Mutating a minibinder against a Streptomyces DUF952 protein

The target is a DUF952 domain-containing protein from Streptomyces.

Target sequence: MIFHVVPLDDWLLAPDRPYSPRVLAEDGFIPCLADEERVLAVADARFRETVGPVMALMIDERRLDARVRWEPEPRILGRVNRSAVAGMLEVRRDEEGRALSLALWS

Starting binder: SKRMMREVNEIIRALMKILHDLAEERYRVEQALERERRKGENPARERRLEAAKARLEFEMGIVRGFIAGFKALVRALAA

Predicted structure:
Amino acid sequence: MIFHVVPLDDWLLAPDRPYSPRVLAEDGFIPCLADEERVLAVADARFRETVGPVMALMIDERRLDARVRWEPEPRILGRVNRSAVAGMLEVRRDEEGRALSLALWS
Amino acid sequence: SKRMMREVNEIIRALMKILHDLAEERYRVEQALERERRKGENPARERRLEAAKARLEFEMGIVRGFIAGFKALVRALAA
Repeated sequence: MIFHVVPLDDWLLAPDRPYSPRVLAEDGFIPCLADEERVLAVADARFRETVGPVMALMIDERRLDARVRWEPEPRILGRVNRSAVAGMLEVRRDEEGRALSLALWS
Repeated sequence: SKRMMREVNEIIRALMKILHDLAEERYRVEQALERERRKGENPARERRLEAAKARLEFEMGIVRGFIAGFKALVRALAA
């Protein structure tokens, strides 16, 4: 299981197509994380000013069409087929945008 | 005020959850529609699935409009 931090707004831009964020076009890969502590650290460092929910996609490498390379963090070398997403967690944030916890989205 | 900002952010959160649920339903309808088109056996069901997809797309557009409006309000309140 690997994780990708994304504003929900970005995930919902083209919900009928494989997920293809801007960072894939710019950098050639989708950055992922191996554990929840790193998810919270990234959300805290990079997503403080995001309006609306910030999500952690739970991605099953076995279901991915694209290759994953570990350097040392996992990187997806292509678009994410939606069938590879096993679930979503919300990054709960305080009013200053600090990442506090991961919760099932309800 | 801080209370108003919290309330508007909770509205945005609720609307985005609705949008997500609509997108999931639309995806399921699209998969069912693809199966019906491959079979070619039930044109009435195909038409019902097409109508359901169109309805969901319309509803998603409305919800996206509300989200955009509340995001603009958040930006105005933050200024």

Every structure and outcome here is predicted, and none has been measured.

The first candidate, arginine 64 to valine, is predicted to lower affinity sharply. Arg64, on the binder's second helix, hydrogen bonds to the backbone of target Leu12. A valine side chain cannot make that bond, and the model no longer places the binder reliably.

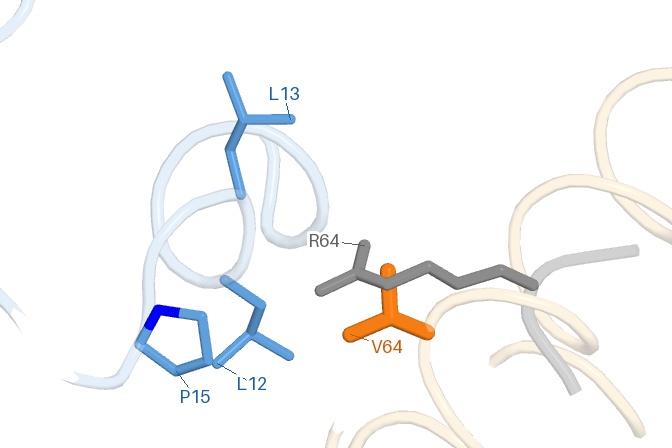
Arginine 64 to valine, with the old side chain in gray, the new one in orange, and target Leu12, Leu13 and Pro15 in blue. Each close-up shows one of several predicted models, with close polar atoms joined by dashes; some don't hold up in repeat predictions, and the text doesn't count them.

After lysine 71 to arginine, also on the second helix, the binder is expected to bind much more loosely. Arginine keeps the salt bridge to target Asp9 but gives up lysine's packing against target Val51, and binder His20 loses contact with target Leu12 and Met88. Positive charge alone seems insufficient here.

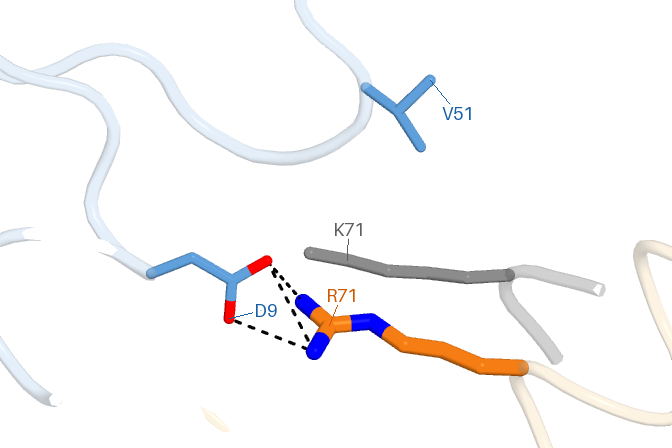
Lysine 71 to arginine, with target Asp9 and Val51.

On this prediction, arginine 64 to methionine would leave binding about the same. The bond to target Leu12 goes, as does binder Arg26's packing against target Asp16, while binder His20 gains a hydrogen bond to target Trp105. Methionine makes no lasting contact itself, so the backbone bond looks dispensable. The parent sequence keeps arginine.

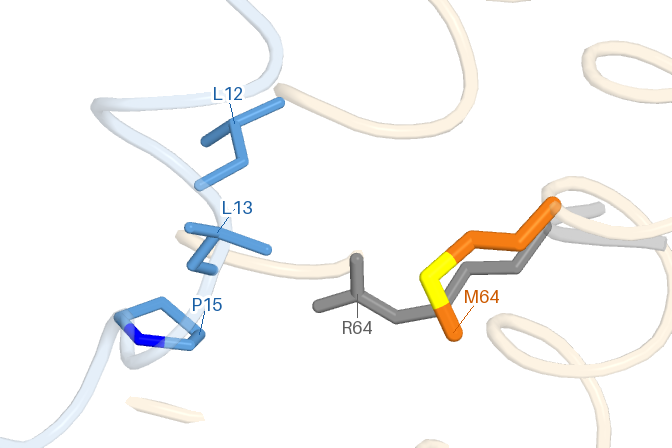
Arginine 64 to methionine, with target Leu12, Leu13 and Pro15.

Applied to this binder, arginine 64 to tyrosine is predicted to be very detrimental, leaving no well-defined complex. Since methionine is tolerated, I suspect this position suits a long, flexible chain better than a branched or aromatic one.

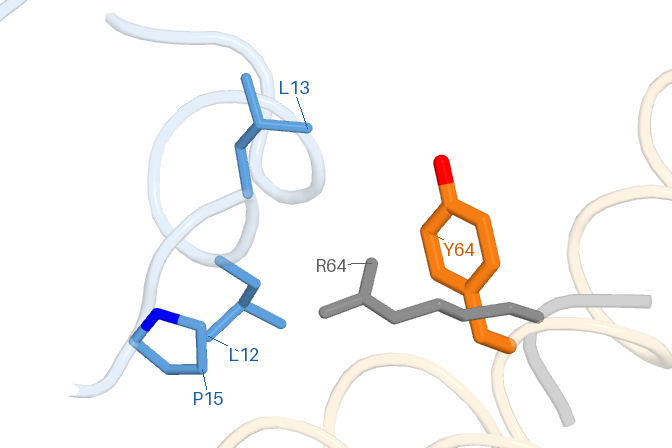
Arginine 64 to tyrosine, with target Leu12, Leu13 and Pro15.

Methionine 16 to asparagine is computed to reduce affinity greatly. From the binder's first helix, Met16 lies against target Leu8, Asp9 and Pro53. With asparagine the docking becomes uncertain, perhaps because a short polar amide covers the leucine and proline poorly.

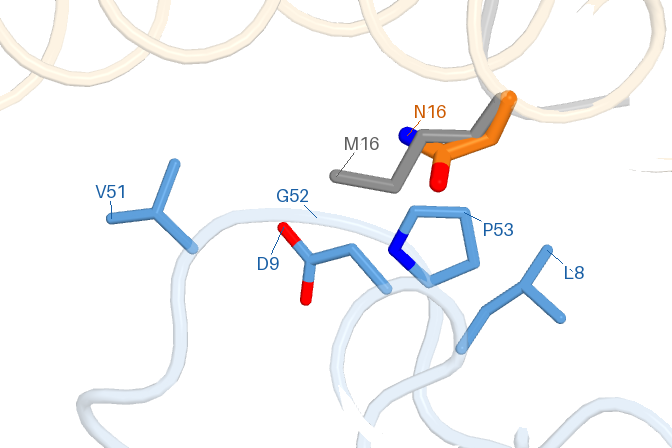
Methionine 16 to asparagine, with target Leu8, Asp9 and Pro53.

With isoleucine 12 to tyrosine, predicted binding is far looser. Ile12, on the binder's first helix, only grazes target Val51 and Gly52. The larger ring may not fit there, but there is no trustworthy model of the complex in which to check.

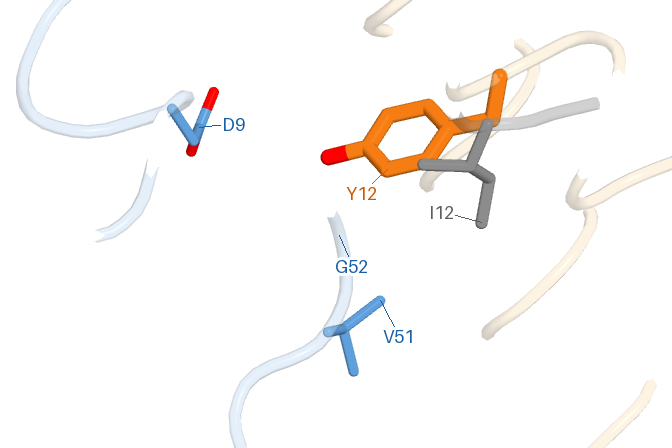
Isoleucine 12 to tyrosine, with target Asp9, Val51 and Gly52.

As modelled, methionine 16 to isoleucine would make little difference to binding. Isoleucine, also hydrophobic, covers the same target residues, Leu8, Asp9 and Pro53. Binder Ile12 now meets target Val51 and binder His20 meets target Leu8, without evident benefit, and the mutation is not kept.

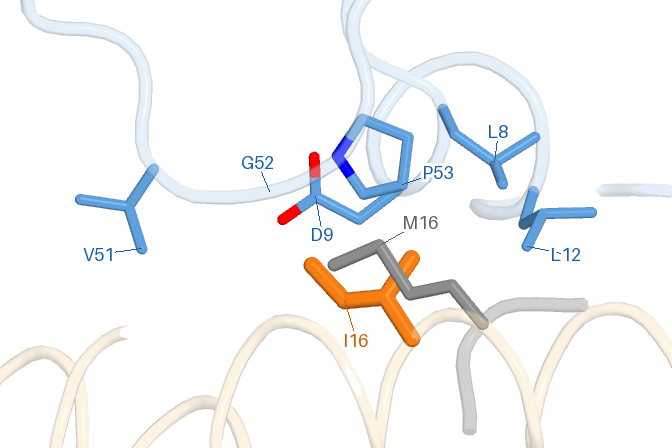
Methionine 16 to isoleucine, with target Leu8, Asp9 and Pro53.

Lysine 71 to alanine is predicted to harm binding badly. A methyl group can replace neither the salt bridge to target Asp9 nor the long chain resting on target Val51, and the binder finds no convincing placement.

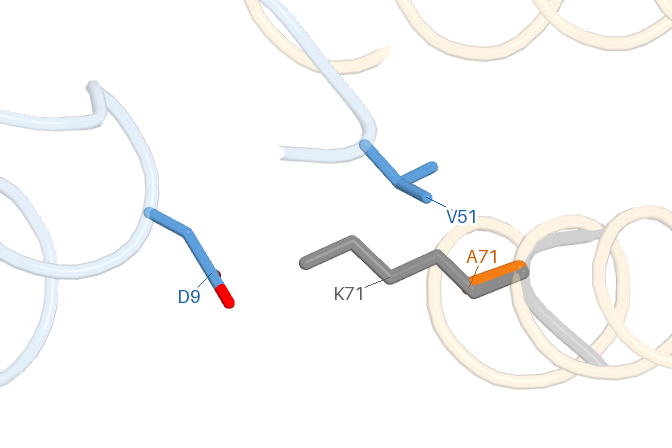
Lysine 71 to alanine, overlaid on the parent's pose, with target Asp9 and Val51.

The methionine 16 to aspartate candidate shows a steep fall in computed affinity. Its docking is unresolved, but a carboxylate would presumably be unwelcome against target Leu8 and Pro53 and be repelled by target Asp9.

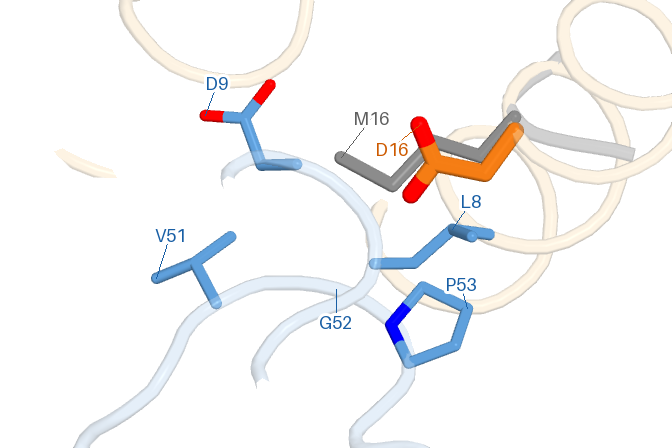
Methionine 16 to aspartate, overlaid on the parent's pose, with target Leu8, Asp9 and Pro53.

After methionine 16 to tyrosine, the binder is expected to bind much more tightly. Tyrosine retains the contacts with target Leu8, Asp9 and Pro53, extends to Gly52 and hydrogen bonds to Asp9. Binder Arg13 shifts its packing from target Pro53 to Trp105, which also gains a hydrogen bond with binder His20, while binder Arg26 stops packing against target Asp16. A broad ring plausibly covers this patch more fully, and the candidate becomes the parent sequence.

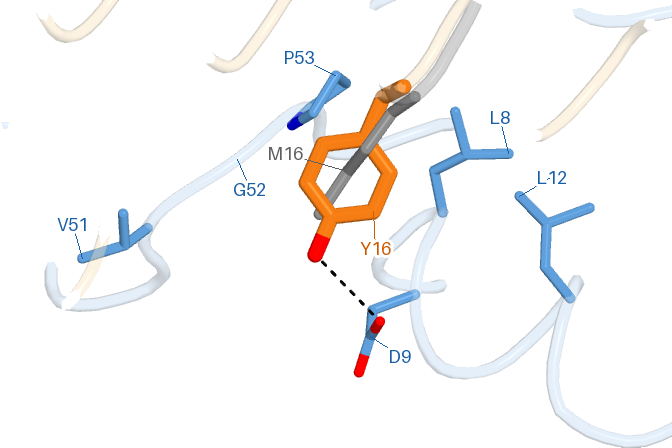
Methionine 16 to tyrosine, with target Leu8, Asp9, Gly52 and Pro53.

On this prediction, arginine 13 to leucine would make binding much weaker. Arg13, on the binder's first helix, forms a salt bridge with target Glu90 and leans on Trp105, though it sits near the target's like-charged Arg92. Leucine merely brushes this surface. Binder Tyr16 also loses target Gly52, and binder His20 its bond to target Trp105. Together these losses may outweigh a new hydrogen bond from binder Lys71 to the backbone of target Val51.

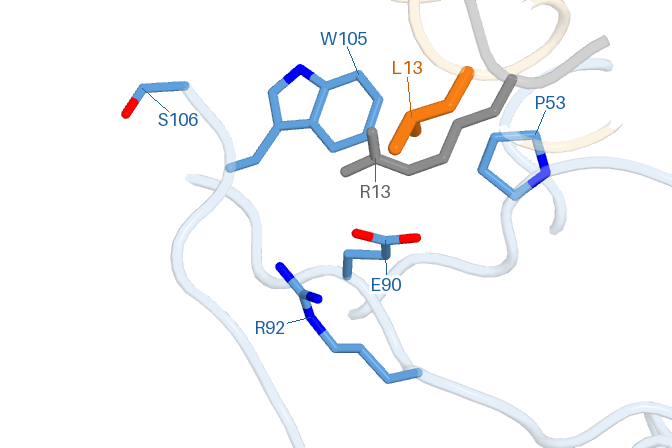
Arginine 13 to leucine, with target Pro53, Glu90, Arg92 and Trp105.

Valine 74 to tyrosine, on the second helix, is predicted to benefit binding. In the current parent the valine has no persistent target contact, whereas the longer tyrosine reaches target Val51 and probably buries more nonpolar surface. Elsewhere, binder Arg26 settles against target Pro15 and binder Lys53 forms a salt bridge with target Asp16, although binder Glu57 also nears that acid and binder Arg13 leaves target Trp105. Tyr74 joins Tyr16 in the parent sequence.

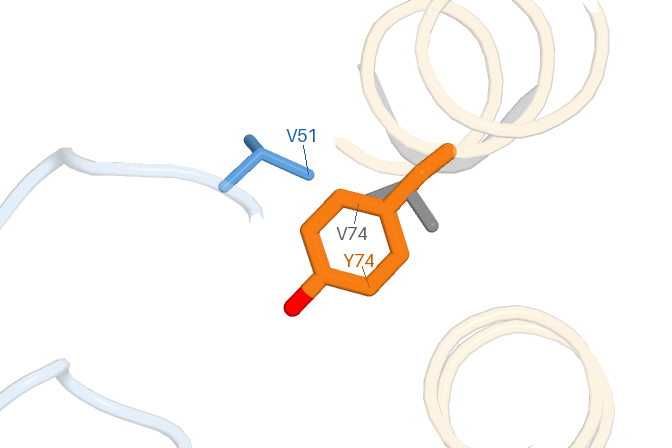
Valine 74 to tyrosine, with target Val51.

Lysine 17 to arginine, on the first helix, is computed to preserve affinity. Arginine stays against target Trp105 and adds packing and a backbone hydrogen bond at target Ser106. Farther along, binder Tyr27 meets target Asp16 and binder Glu57 moves away from it, but binder Arg26 and Met60 lose target Pro15. The gains and losses may cancel, and lysine stays.

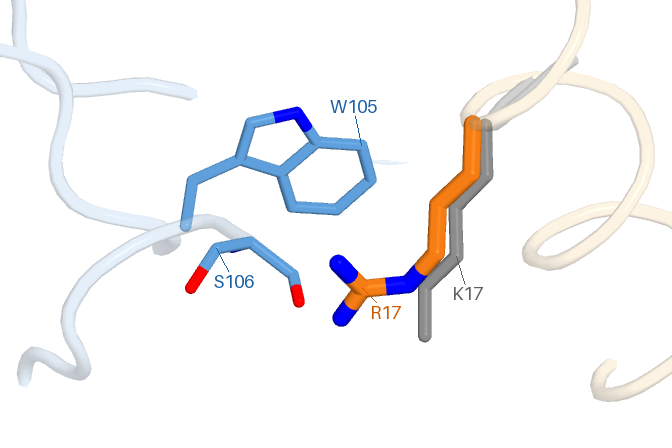
Lysine 17 to arginine, with target Trp105 and Ser106.

After lysine 71 to tyrosine, modelled binding is far looser. In this parent, Lys71 lies against target Val51 and hydrogen bonds to its backbone. Tyrosine keeps only the packing, and binder Tyr74 loses its hold on the same valine, possibly because the rings compete for room.

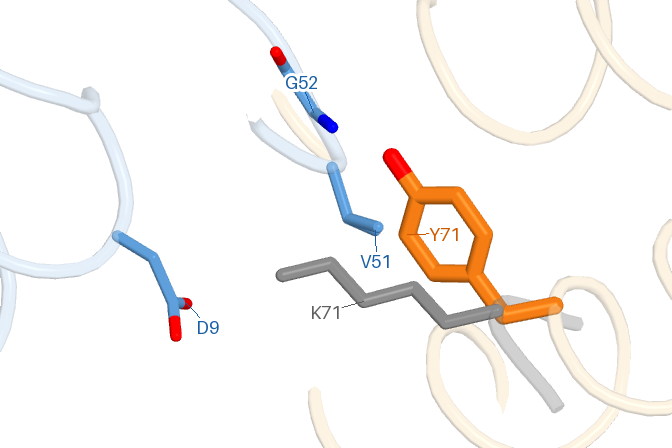
Lysine 71 to tyrosine, with target Asp9, Val51 and Gly52.

As predicted here, arginine 26 to phenylalanine would make binding stronger. Arg26, on the binder's first helix, touches target Pro15 and forms a salt bridge with Asp16. Phenylalanine rests against both, and binder Glu57 no longer sits close to that aspartate. Aromatic rings pair well with proline, and binder Lys53 may be partner enough for the acid. Phe26 is carried forward.

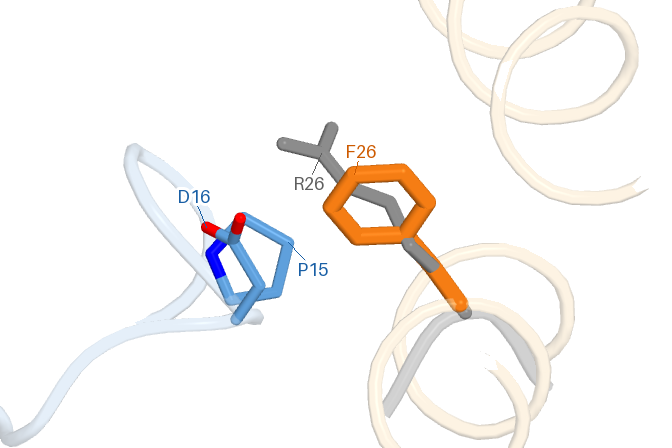
Arginine 26 to phenylalanine, with target Pro15 and Asp16.

Applied to this parent, tyrosine 16 to phenylalanine is predicted to be neutral for binding. The ring still covers target Leu8, Asp9, Gly52 and Pro53. The hydrogen bond to Asp9 disappears, while binder Lys71 regains its salt bridge there. I infer that the ring matters more than the hydroxyl, though the salt bridge may compensate. Tyrosine is retained.

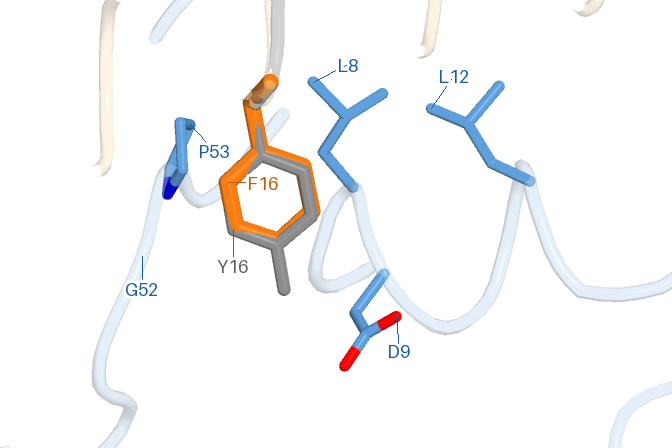
Tyrosine 16 to phenylalanine, with target Leu8, Asp9, Gly52 and Pro53.

Arginine 13 to valine leaves computed affinity about where it is. Valine has no stable target contact, so both the attraction to target Glu90 and the repulsion from target Arg92 go. The contacts do not fully explain the contrast with leucine, although that mutation is made in a different parent, where Arg13 also touches target Trp105. Arginine stays.

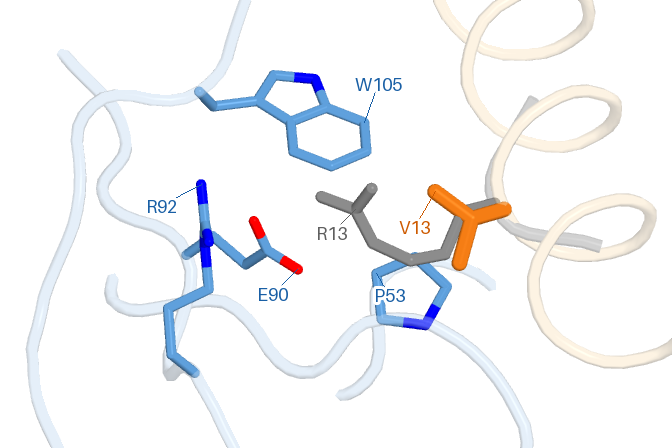
Arginine 13 to valine, with target Pro53, Glu90, Arg92 and Trp105.

With lysine 71 to asparagine, the binder is expected to hold on much more loosely. Asparagine still touches target Val51 but loses the hydrogen bond to its backbone, probably for lack of reach, and binder Tyr74 again comes away from that valine.

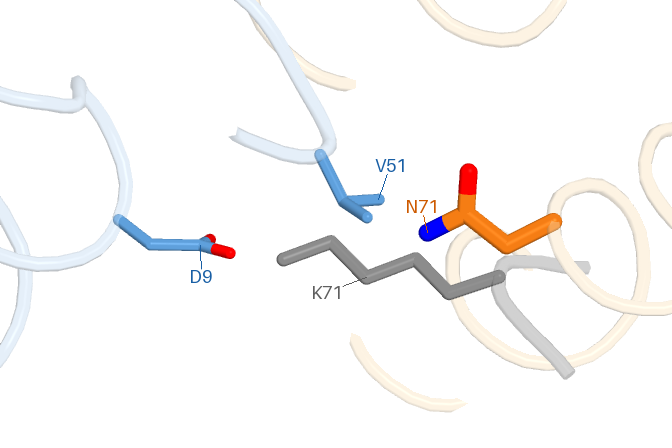
Lysine 71 to asparagine, with target Asp9 and Val51.

The best design combines methionine 16 to tyrosine, arginine 26 to phenylalanine and valine 74 to tyrosine. It is predicted to bind far better than the starting binder, with a confidently modelled interface.

Final binder: SKRMMREVNEIIRALYKILHDLAEEFYRVEQALERERRKGENPARERRLEAAKARLEFEMGIVRGFIAGFKALYRALAA

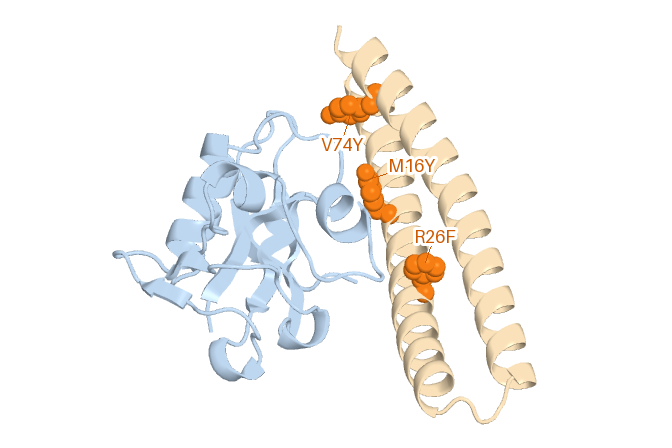
The final complex, with the target in pale blue, the binder in pale orange and the mutated side chains as orange spheres.

For this target, the predictions favor aromatic side chains on its nonpolar patches: tyrosine or phenylalanine at binder position 16 over target Leu8, Gly52 and Pro53, phenylalanine at 26 against target Pro15, and tyrosine at 74 against target Val51. They favor lysine at 71, which combines packing on target Val51 with a polar contact to its backbone or to target Asp9, and a long, flexible arginine or methionine at 64. Binder Leu19 and His20 on target Leu12, and binder Arg6 paired with target Glu95, also line the interface but are untested, while either lysine or arginine serves at 17 against target Trp105.

The predictions argue against short polar or acidic residues at binder position 16, tyrosine at 12, valine or tyrosine at 64, and every replacement tried for Lys71, even arginine. Position 13 is less clear, with leucine costly in one parent and valine tolerated in another, so arginine facing target Glu90 is the cautious choice.